# An antibody Fv against a peptidylprolyl isomerase from Emiliania huxleyi

The target was a peptidylprolyl isomerase from Emiliania huxleyi, or possibly one domain of it. Its site combined the face of several strands, a glycine-rich loop and nearby helical segments.

Target sequence: GATADTGSRVSVHYQGRLADGTVFDSSRREDGSVSPFSYTVGAGQGIRGWEQGIAGMQVGEVRRLTIPPALGYGEKGAGNVPPNATLIYDVELVRI

Starting antibody Fv: VH: QVQLVQSGAEVKKPGASVKVSCRASGYTFLDHAISWVRQAPGQGLEWMGWINPDTGGTDYSQKLQGRVTMTTDTSTNTVYMELRTLQSDDTAVYYCARLSDYPPFYPEEETKDVWGQGTTVTVSS VL: DVVMTQSPLSLPVTLGQPASISCRSSQSVDDEDGNKWLNWFQQGPGQSPRRLIYKASNRLSGVPDRFSGSGSGTDFTLKISRVEAEDVGVYYCMQTLHKPPTFGGGTKVEIK

Modelled complex:
């Protein structure tokens, strides 16, 4: 199938968790609705660990990304993500 | 403050090449791709491509494929756009831009578009 | 490439009056999830472009609420409810669903 290479516009489902299992973000909403996230690969729209980890995914693939803080939100953190957090994402490439 | 500062105007002859620089400051250079957009005199905007400075990945418009090369120098936080085999219809103002996706991937930190000031390239015999 | 056609090409407007700019794409810019990958930019005289609207109707931070976008599929509209002097410039639509991204030809808004 088609691959998620630089310049591909993709839609994904994802869930992001902290090392302790706390979910900090998800494409699945609390009301049970599901809205895939759409973006352009490599266009600076995701954290560095995500951009590196998505490369080469094929439609239908599910991949787990373990992202160290240096490739994530760093020492500052962001929103629900504390400083120096390791991020664990499960990502499904839904479509290109 | 987040800024993109471009190199100065260039005058070139047909067949030559031009290399325009775009120096980023005020943000983490590797975190964002840089796009290039040009505007011929009295004309609209034309997307040329972008480069991701972290991965080195590029995406170029098909029209310009084979003539354009984008590179980065991470030691100076600078992106370069080189356009080869220039013709008169390449005369334009060339902009670099950090163009954010919307909604942003980081909702708490609003990442705004940032444009360089533009670089006029004139191709004349 | 997806062709973006804007009308009118030139739009002289009396201060305080509404303005409406049309953008038509040669292909739908709606994705399968209902996102409308249509942006509006403004370029003042001698200035770099500035994005006003993303995903057809969402104003960016700092954009006055007199600007509104609407539309779907192939037909989109940017409206200015009351034109002010600072609104003079050229307005461009841009689609980002189809590769390559493409801009409309522009609509020049002037005060008459």
């Amino acid at each position: 199938g088609a691959t998620a290479d630089t310049g591909s516009r993709v839609s994904v489902h994802y869930q992001g968790r902290l090392a302790d299992g706390t979910v900090f973000d998800s494409s699945r909403r609390e009301d049970g609705s599901v809205s895939p996230f759409s973006y352009t690969v490599g266009a600076g729209q995701g954290i560095r660990g995500w951009e590196q980890g998505i490369a080469g995914m094929q439609v239908g693939e599910v991949r787990r990304l373990t992202i160290p803080p240096a490739l994530g939100y760093g020492e500052k953190g962001a929103g629900n993500v504390p400083p120096n957090a390791t991020l664990i994402y499960d990502v499904e490439l839904v479509r290109i | 403050q987040v800024q993109l500062v471009q190199s100065g105007a260039e005058v070139k002859k047909p067949g030559a090449s031009v290399k325009v620089s775009c120096r980023a400051s005020g943000y983490t250079f590797l975190d964002h791709a840089i796009s290039w957009v040009r505007q011929a005199p009295g004309q609209g905007l034309e997307w040329m491509g972008w480069i991701n400075p972290d991965t080195g990945g590029t995406d170029y418009s098909q029209k310009l494929q084979g003539r354009v090369t984008m590179t980065t120098d991470t030691s100076t936080n600078t992106v370069y756009m080189e356009l080869r085999t220039l013709q008169s219809d390449d005369t334009a103002v060339y902009y670099c831009a950090r163009l954010s996706d919307y909604p942003p991937f980081y909702p708490e930190e609003e990442t705004k578009d940032v444009w360089g000031q533009g670089t006029t390239v004139t191709v004349s015999s | 490439d997806v062709v973006m056609t804007q009308s009118p090409l030139s739009l002289p407007v009396t201060l305080g009056q509404p303005a409406s700019i049309s953008c038509r794409s040669s292909q739908s810019v709606d994705d399968e999830d209902g996102n409308k990958w249509l942006n509006w930019f403004q370029q003042g005289p001698g200035q770099s472009p500035r994005r006003l609207i993303y995903k057809a109707s969402n104003r960016l931070s700092g954009v006055p609420d007199r600007f509104s976008g609407s539309g779907s599929g192939t037909d989109f509209t940017l409206k200015i409810s009351r034109v002010e002097a600072e609104d003079v410039g050229v307005y461009y639509c841009m689609q980002t669903l189809h590769k390559p991204p493409t801009f409309g030809g522009g609509t020049k808004v002037e005060i008459k």

All structures and outcomes here were computed by a predictive model rather than measured, and real binding may differ. Residues are numbered sequentially along each chain, without an antibody numbering scheme.

In the starting model, heavy-chain Trp50, Phe105 and Tyr106 lay along the target loop running from Gly42 to Ile47. Heavy-chain Asp54 paired with target Arg48, and light-chain Glu32 and Asp33 with target Arg95. Each candidate was made from, and compared with, the best design at that point, called the parent sequence.

## CDR-H3 and the surrounding loops

The first candidate carried heavy-chain D101E, in CDR-H3, and its predicted binding was stronger. Aspartate had rested against target Gln45. Glutamate, longer by one methylene, kept that contact and also reached target Arg9, on a strand, to form a salt bridge. Further along the loop, heavy-chain Phe105 gained a backbone hydrogen bond to target Tyr73. Either the extra reach or a better-seated loop could account for the gain, and the mutation entered the parent sequence.

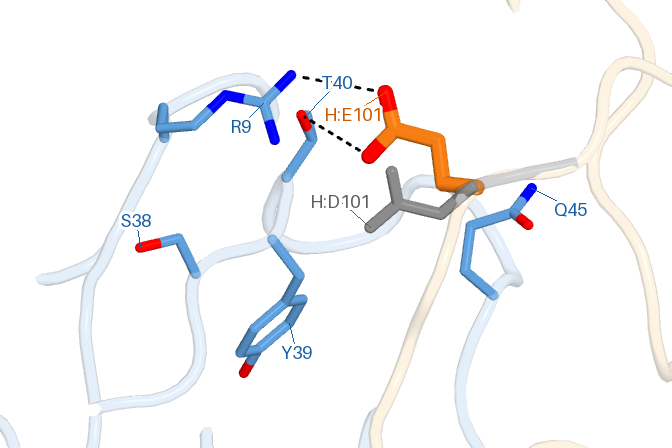
Heavy-chain D101E, with the old side chain in gray, the new one in orange, and target residues including Arg9 and Gln45 in blue. These views use one predicted model apiece and draw its polar contacts as dashes; some don't hold up in repeat predictions, and the text doesn't count them.

Heavy-chain S100G/P103G, together with light-chain P101Y, raised predicted affinity again. In CDR-H3, Ser100 had grazed target Gln45 and Pro103 had leaned on target Phe37; the glycines gave up the first contact and most of the second. The new CDR-L3 tyrosine just reached target Arg9 and Thr40, where proline had made no lasting contact. Light-chain Asn35 gained a hydrogen bond to target Ser38, and heavy-chain Trp50 and Asn52 settled against target Gly7 and Gly42, respectively, although heavy-chain Glu101 lost its salt bridge. Glycine's backbone freedom may have let the other loops fit better, but no single mutation can be credited. All three were carried forward.

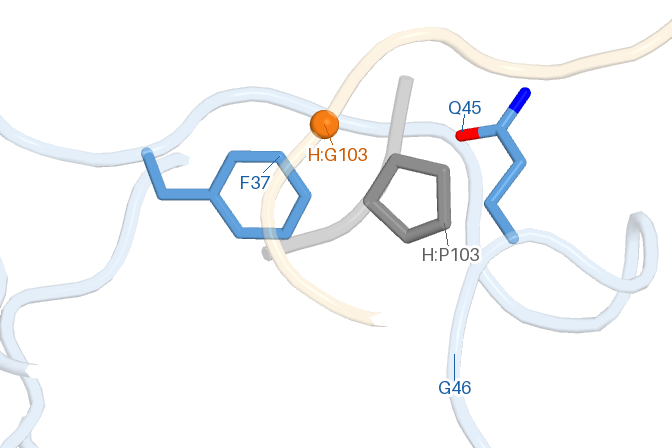
Heavy-chain P103G beside target Phe37, Gln45 and Gly46.

Heavy-chain D31L/D54E/E110F, which altered each heavy-chain CDR, was strongly disfavored by the calculation and was dropped. In the parent sequence, heavy-chain Asp54 had formed a salt bridge with target Arg48 and a hydrogen bond with target Gln52. Heavy-chain Glu110 had paired with target Lys76, while heavy-chain Asp31 only skirted target Gly44 and Arg48. The model could not place this candidate reliably, so its contacts are unknown. Replacing two acids with hydrophobic residues and lengthening a third plausibly spoiled the match to these basic side chains.

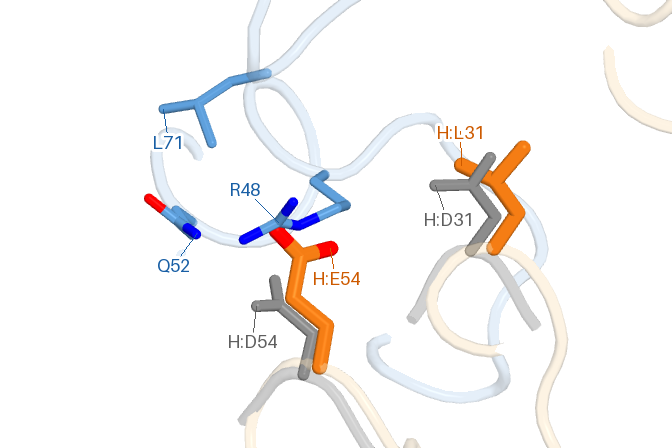
Heavy-chain D31L/D54E laid onto the earlier design's pose, with target Arg48, Gln52 and Leu71.

## The light chain along the target's strands

Light-chain L97P, in CDR-L3, left predicted binding about where it was. Leucine and proline alike made only glancing contact with target Arg9. That arginine regained its salt bridge with heavy-chain Glu101 and picked up a hydrogen bond with light-chain Thr96, while heavy-chain Asn52 and Phe105 lost packing against target Gly42 and Gln45, respectively. These shifts may have cancelled out, and leucine stayed.

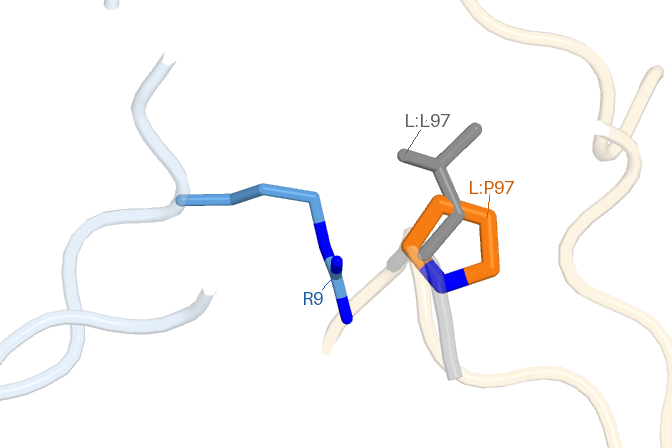
Light-chain L97P next to target Arg9.

With light-chain D31N/N35K/T96P, predicted affinity fell sharply. In CDR-L1, Asn35 had hydrogen-bonded to target Ser38, with Asp31 at the fringe of the same serine, and in CDR-L3 Thr96 had made a backbone hydrogen bond to target Arg9. No trustworthy arrangement of the new complex emerged. Proline restricts the backbone and lacks an amide hydrogen, and the other mutations made CDR-L1 more positive near target Arg9 and Arg95. Either effect could have hurt, and the set was discarded.

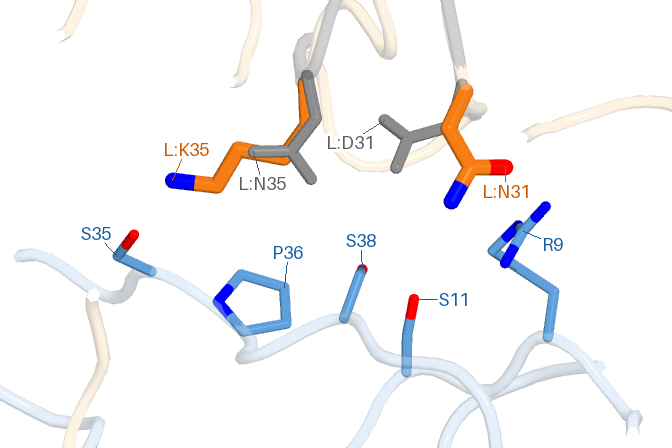
Light-chain D31N/N35K with target Arg9, Ser11, Pro36 and Ser38.

## CDR-H3 near target Gln45

Heavy-chain Y102P was predicted to stabilize the complex and joined the parent sequence. Neither tyrosine nor proline touched the target consistently, so the effect was presumably indirect. Heavy-chain Phe105 exchanged its contact with target Gln45 for one with target Tyr89, and heavy-chain Tyr106 took up the packing against Gln45. Heavy-chain Asn52 lost its packing against target Gly42. Proline may have held CDR-H3 in a shape that seated the phenylalanine better among the target's aromatic residues.

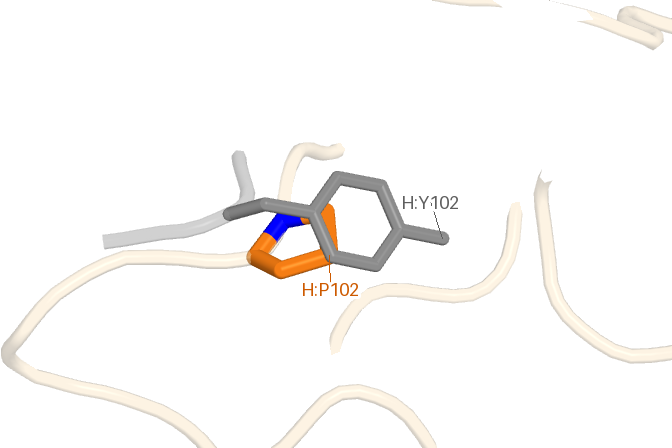
Heavy-chain Y102P, with no target residue close enough to be drawn.

The reversion heavy-chain E101D made little difference to predicted affinity. Glutamate had been hydrogen-bonding to target Gln45, and aspartate held the same residue through a backbone hydrogen bond. The salt bridge to target Arg9 was already absent, which suggests that glutamate's earlier advantage depended on the surroundings it had then. The parent sequence kept glutamate.

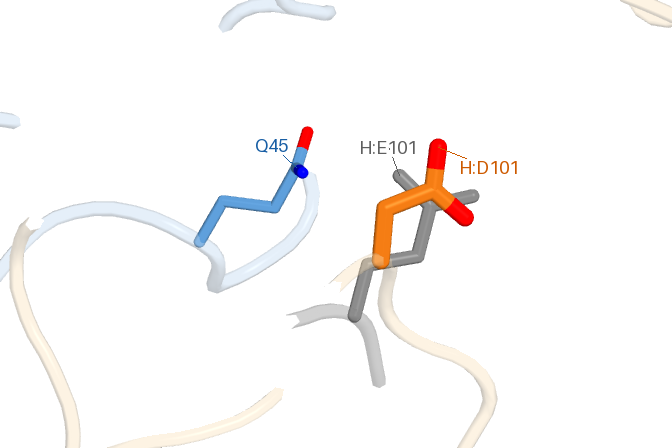
Heavy-chain E101D next to target Gln45.

## CDR-L1, CDR-H1 and the target's arginines

Combining heavy-chain T58S with light-chain D33W/N35Q gave a candidate much less likely to bind, by the model. Light-chain Asp33 had hydrogen-bonded to target Ser11 and Ser38 and formed a salt bridge with target Arg95. Tryptophan kept the Ser11 bond and lay against target Pro36, but lost the rest. Light-chain Gln35 also failed to reproduce asparagine's bond to target Ser38, whereas heavy-chain position 58, in CDR-H2, merely brushed target Thr6 with either residue. The broken polar network in CDR-L1 seems the likeliest cause, though the mutations were not separated. None was kept.

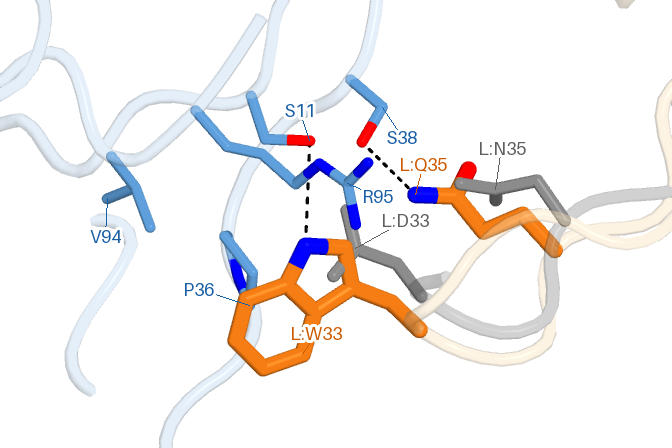
Light-chain D33W/N35Q with target Ser11, Pro36, Ser38 and Arg95.

The calculation was essentially indifferent to heavy-chain D31E, in CDR-H1. Aspartate had been at the limit of contact with target Gly44 and Arg48, and the longer glutamate lay against Arg48 without forming a salt bridge. That extra contact apparently added little, and the mutation was not adopted.

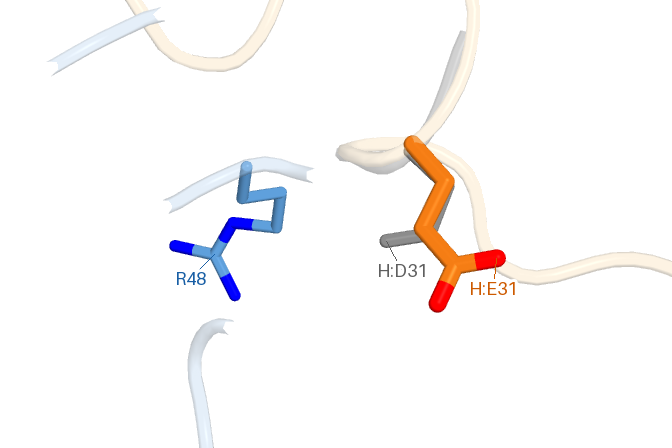
Heavy-chain D31E beside target Arg48.

The same substitution in CDR-L1, light-chain D31E, weakened predicted binding. Where aspartate had only grazed target Ser38, glutamate packed against target Arg9 and formed a salt bridge with target Arg95. However, light-chain Asp33 lost its hydrogen bond to target Ser11. Since light-chain Glu32 and Asp33 already engaged Arg95, another acid may have disturbed the arrangement more than it added to it. The parent sequence was unchanged.

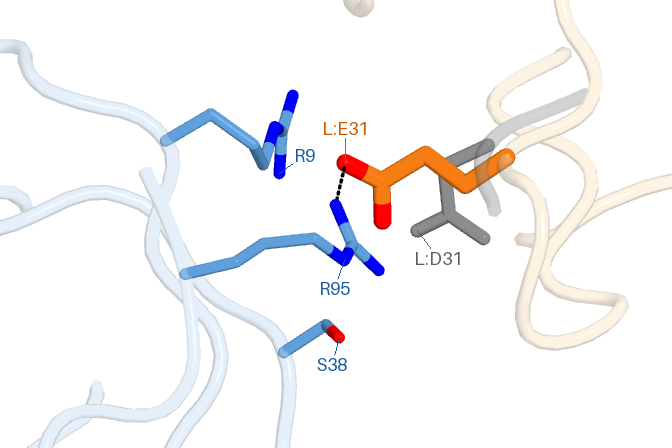
Light-chain D31E with target Arg9, Ser38 and Arg95.

## The glycine-rich loop, the aromatic patch and their edges

Heavy-chain W50G/N52A/Y106P was predicted to destabilize the complex severely and was set aside. In CDR-H2, Trp50 had covered target Thr6, Gly7, Gly42 and Ala43, and Asn52 had hydrogen-bonded to the Gly42 backbone. In CDR-H3, Tyr106 had lain along target Gln45, Gly46 and Ile47. The model found no convincing placement for this candidate. Glycine-rich surfaces leave backbone exposed for flat rings and polar side chains, so removing these probably cost much of the fit, although each mutation's share is unknown.

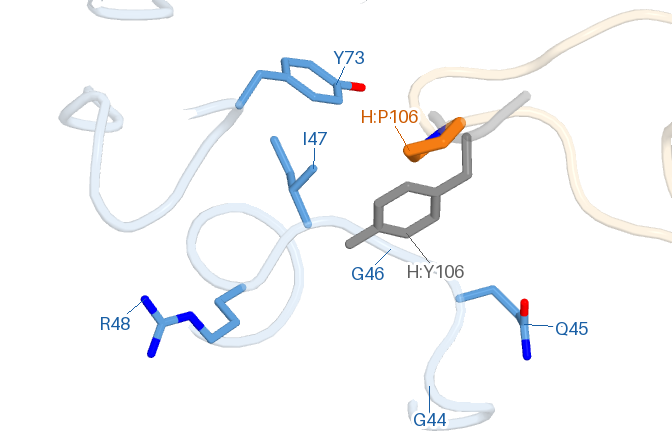
Heavy-chain Y106P with target Gly44 through Arg48 and Tyr73.

Predicted binding for heavy-chain T58H/P104H with light-chain D31V was far weaker. Heavy-chain Pro104 had sat against target Tyr14 and Phe37; histidine kept both and added a hydrogen bond to Tyr14. Heavy-chain His58, like threonine, hardly reached target Thr6, and light-chain Val31 traded aspartate's faint contact with target Ser38 for one with target Arg95. The losses lay elsewhere: heavy-chain Asp59 came off target Gly7, heavy-chain Glu101 lost its bond to target Gln45, and heavy-chain Phe105 left target Tyr89. A reshaped CDR-H3 or the missing light-chain charge might be responsible. The candidate was not retained.

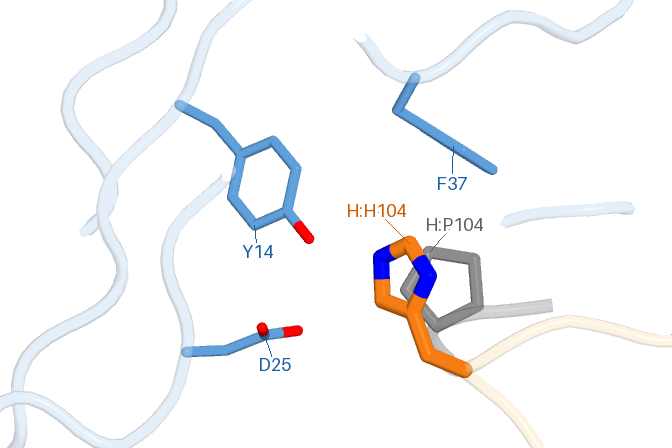
Heavy-chain P104H with target Tyr14, Asp25 and Phe37.

After light-chain D33E, predicted affinity held roughly steady. Glutamate preserved the salt bridge to target Arg95 and the hydrogen bond to target Ser11, and packed against both, while giving up the bond to target Ser38. This CDR-L1 position appeared to accept an acid of either length, and aspartate remained.

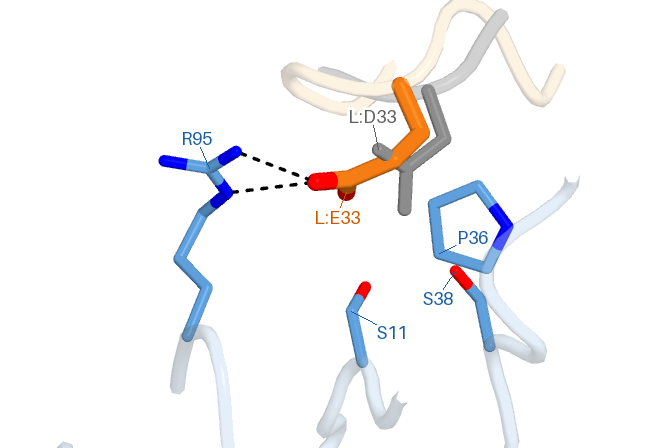
Light-chain D33E with target Ser11, Pro36, Ser38 and Arg95.

Heavy-chain E110Q, in CDR-H3, was neither favored nor disfavored by the calculation. Glutamate's salt bridge to target Lys76 disappeared, and the neutral glutamine found no stable partner on the target. An ion pair with a loop lysine can be worth little when water competes for both charges, which may have been the case here. The mutation was not carried forward.

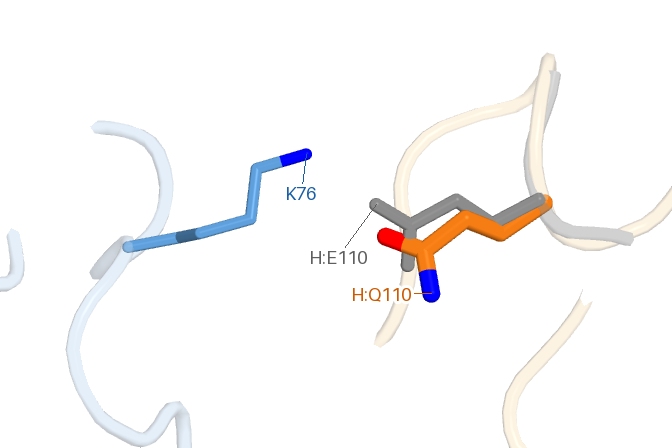
Heavy-chain E110Q and target Lys76.

Heavy-chain A33M/Y106Q plus light-chain L97W caused a steep fall in predicted affinity. Heavy-chain Ala33 had fitted against target Ala43, heavy-chain Tyr106 had covered target Gln45 to Ile47, and light-chain Leu97 had lightly touched target Arg9. The modelled complex was too uncertain to read new contacts from. Loss of the tyrosine ring is one plausible cause, and crowding by methionine or tryptophan is another. The parent sequence stood.

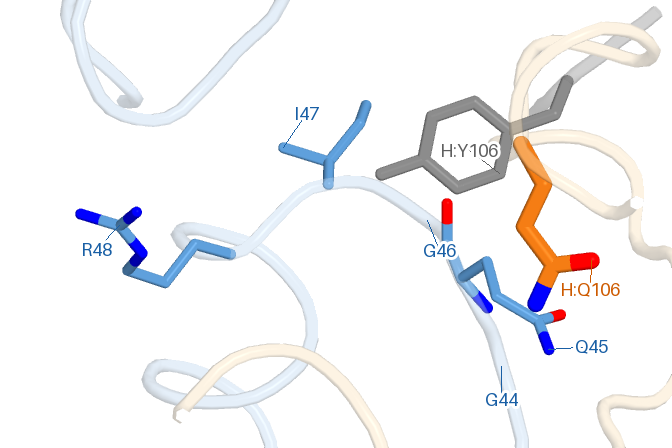
Heavy-chain Y106Q with target Gly44 through Arg48.

A candidate with heavy-chain A33G alone was about as likely to bind as the parent sequence, by the model. Without the methyl group, this CDR-H1 residue only skimmed target Ala43 and Gly44. Heavy-chain Glu101 lost its hydrogen bond and heavy-chain Tyr106 its packing with target Gln45, and heavy-chain Phe105 lost target Tyr89. Those contacts therefore seemed dispensable here, which cautions against using them alone to explain earlier outcomes. Alanine was kept.

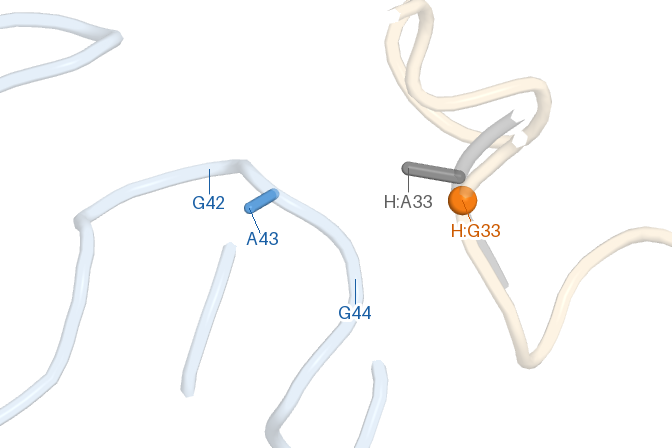
Heavy-chain A33G with target Gly42, Ala43 and Gly44.

Heavy-chain D31G/D54F with light-chain E32T was heavily disfavored by the calculation. At heavy-chain position 54, phenylalanine still lay against target Arg48 and reached target Leu71, but could replace neither aspartate's salt bridge to Arg48 nor its hydrogen bond to target Gln52. Light-chain Thr32 likewise lost glutamate's salt bridge and scarcely met target Arg95. Heavy-chain position 31 stayed marginal as glycine, heavy-chain Leu30 came off target Arg48, and heavy-chain Asn52 regained packing against target Gly42. Losing charge partners at both arginines probably outweighed the new packing, and the candidate was dropped.

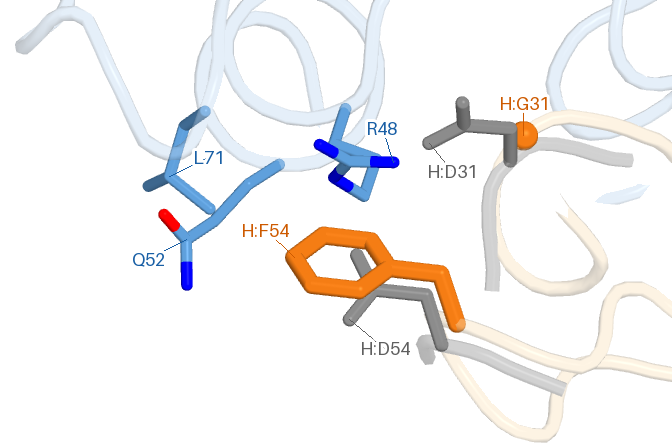
Heavy-chain D31G/D54F with target Arg48, Gln52 and Leu71.

## The whole interface

The best design carried heavy-chain S100G/D101E/Y102P/P103G and light-chain P101Y. Its predicted binding was far stronger than that of the starting Fv, and its interface was modelled with confidence.

Final sequence: VH: QVQLVQSGAEVKKPGASVKVSCRASGYTFLDHAISWVRQAPGQGLEWMGWINPDTGGTDYSQKLQGRVTMTTDTSTNTVYMELRTLQSDDTAVYYCARLGEPGPFYPEEETKDVWGQGTTVTVSS VL: DVVMTQSPLSLPVTLGQPASISCRSSQSVDDEDGNKWLNWFQQGPGQSPRRLIYKASNRLSGVPDRFSGSGSGTDFTLKISRVEAEDVGVYYCMQTLHKPYTFGGGTKVEIK

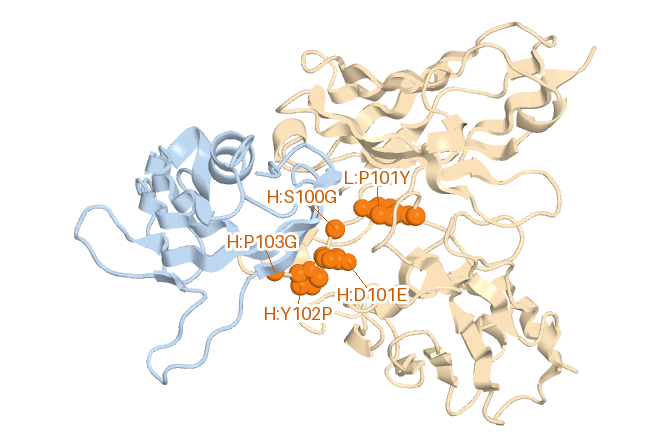
The final complex, with the target in pale blue, the binder in pale orange and the side chains that differ from the start as orange spheres.

The predictions favored designs with aromatic side chains at the centre of this site. Heavy-chain Trp50 and Tyr106 covered the glycine-rich loop, with heavy-chain Asn52 bonding to its backbone. Heavy-chain Phe105 sat among target Phe37, Gly46, Ile47, Trp50 and Tyr89, and heavy-chain Pro104 lay against target Tyr14 and Phe37. The gains left these residues intact and mostly changed heavy-chain positions 100 to 103, where glycine and proline probably acted through loop shape and where position 101 ultimately accepted either acid.

Around that centre, the model preferred acids facing the target's arginines: heavy-chain Asp54 at Arg48, and light-chain Glu32 with either acid at light-chain position 33 at Arg95. Light-chain Asn35 supplied a short polar partner for target Ser38, and light-chain Trp37 covered target Arg9 and Ser38. The salt bridges to target Arg9 and Lys76 appeared optional.

The predictions argued against lengthening light-chain Asp31 and, through combined mutations only, against stripping the central rings, replacing heavy-chain Pro104, or trading the arginine-facing acids for neutral or bulky residues. An added salt bridge or hydrogen bond was not in itself enough to strengthen predicted binding.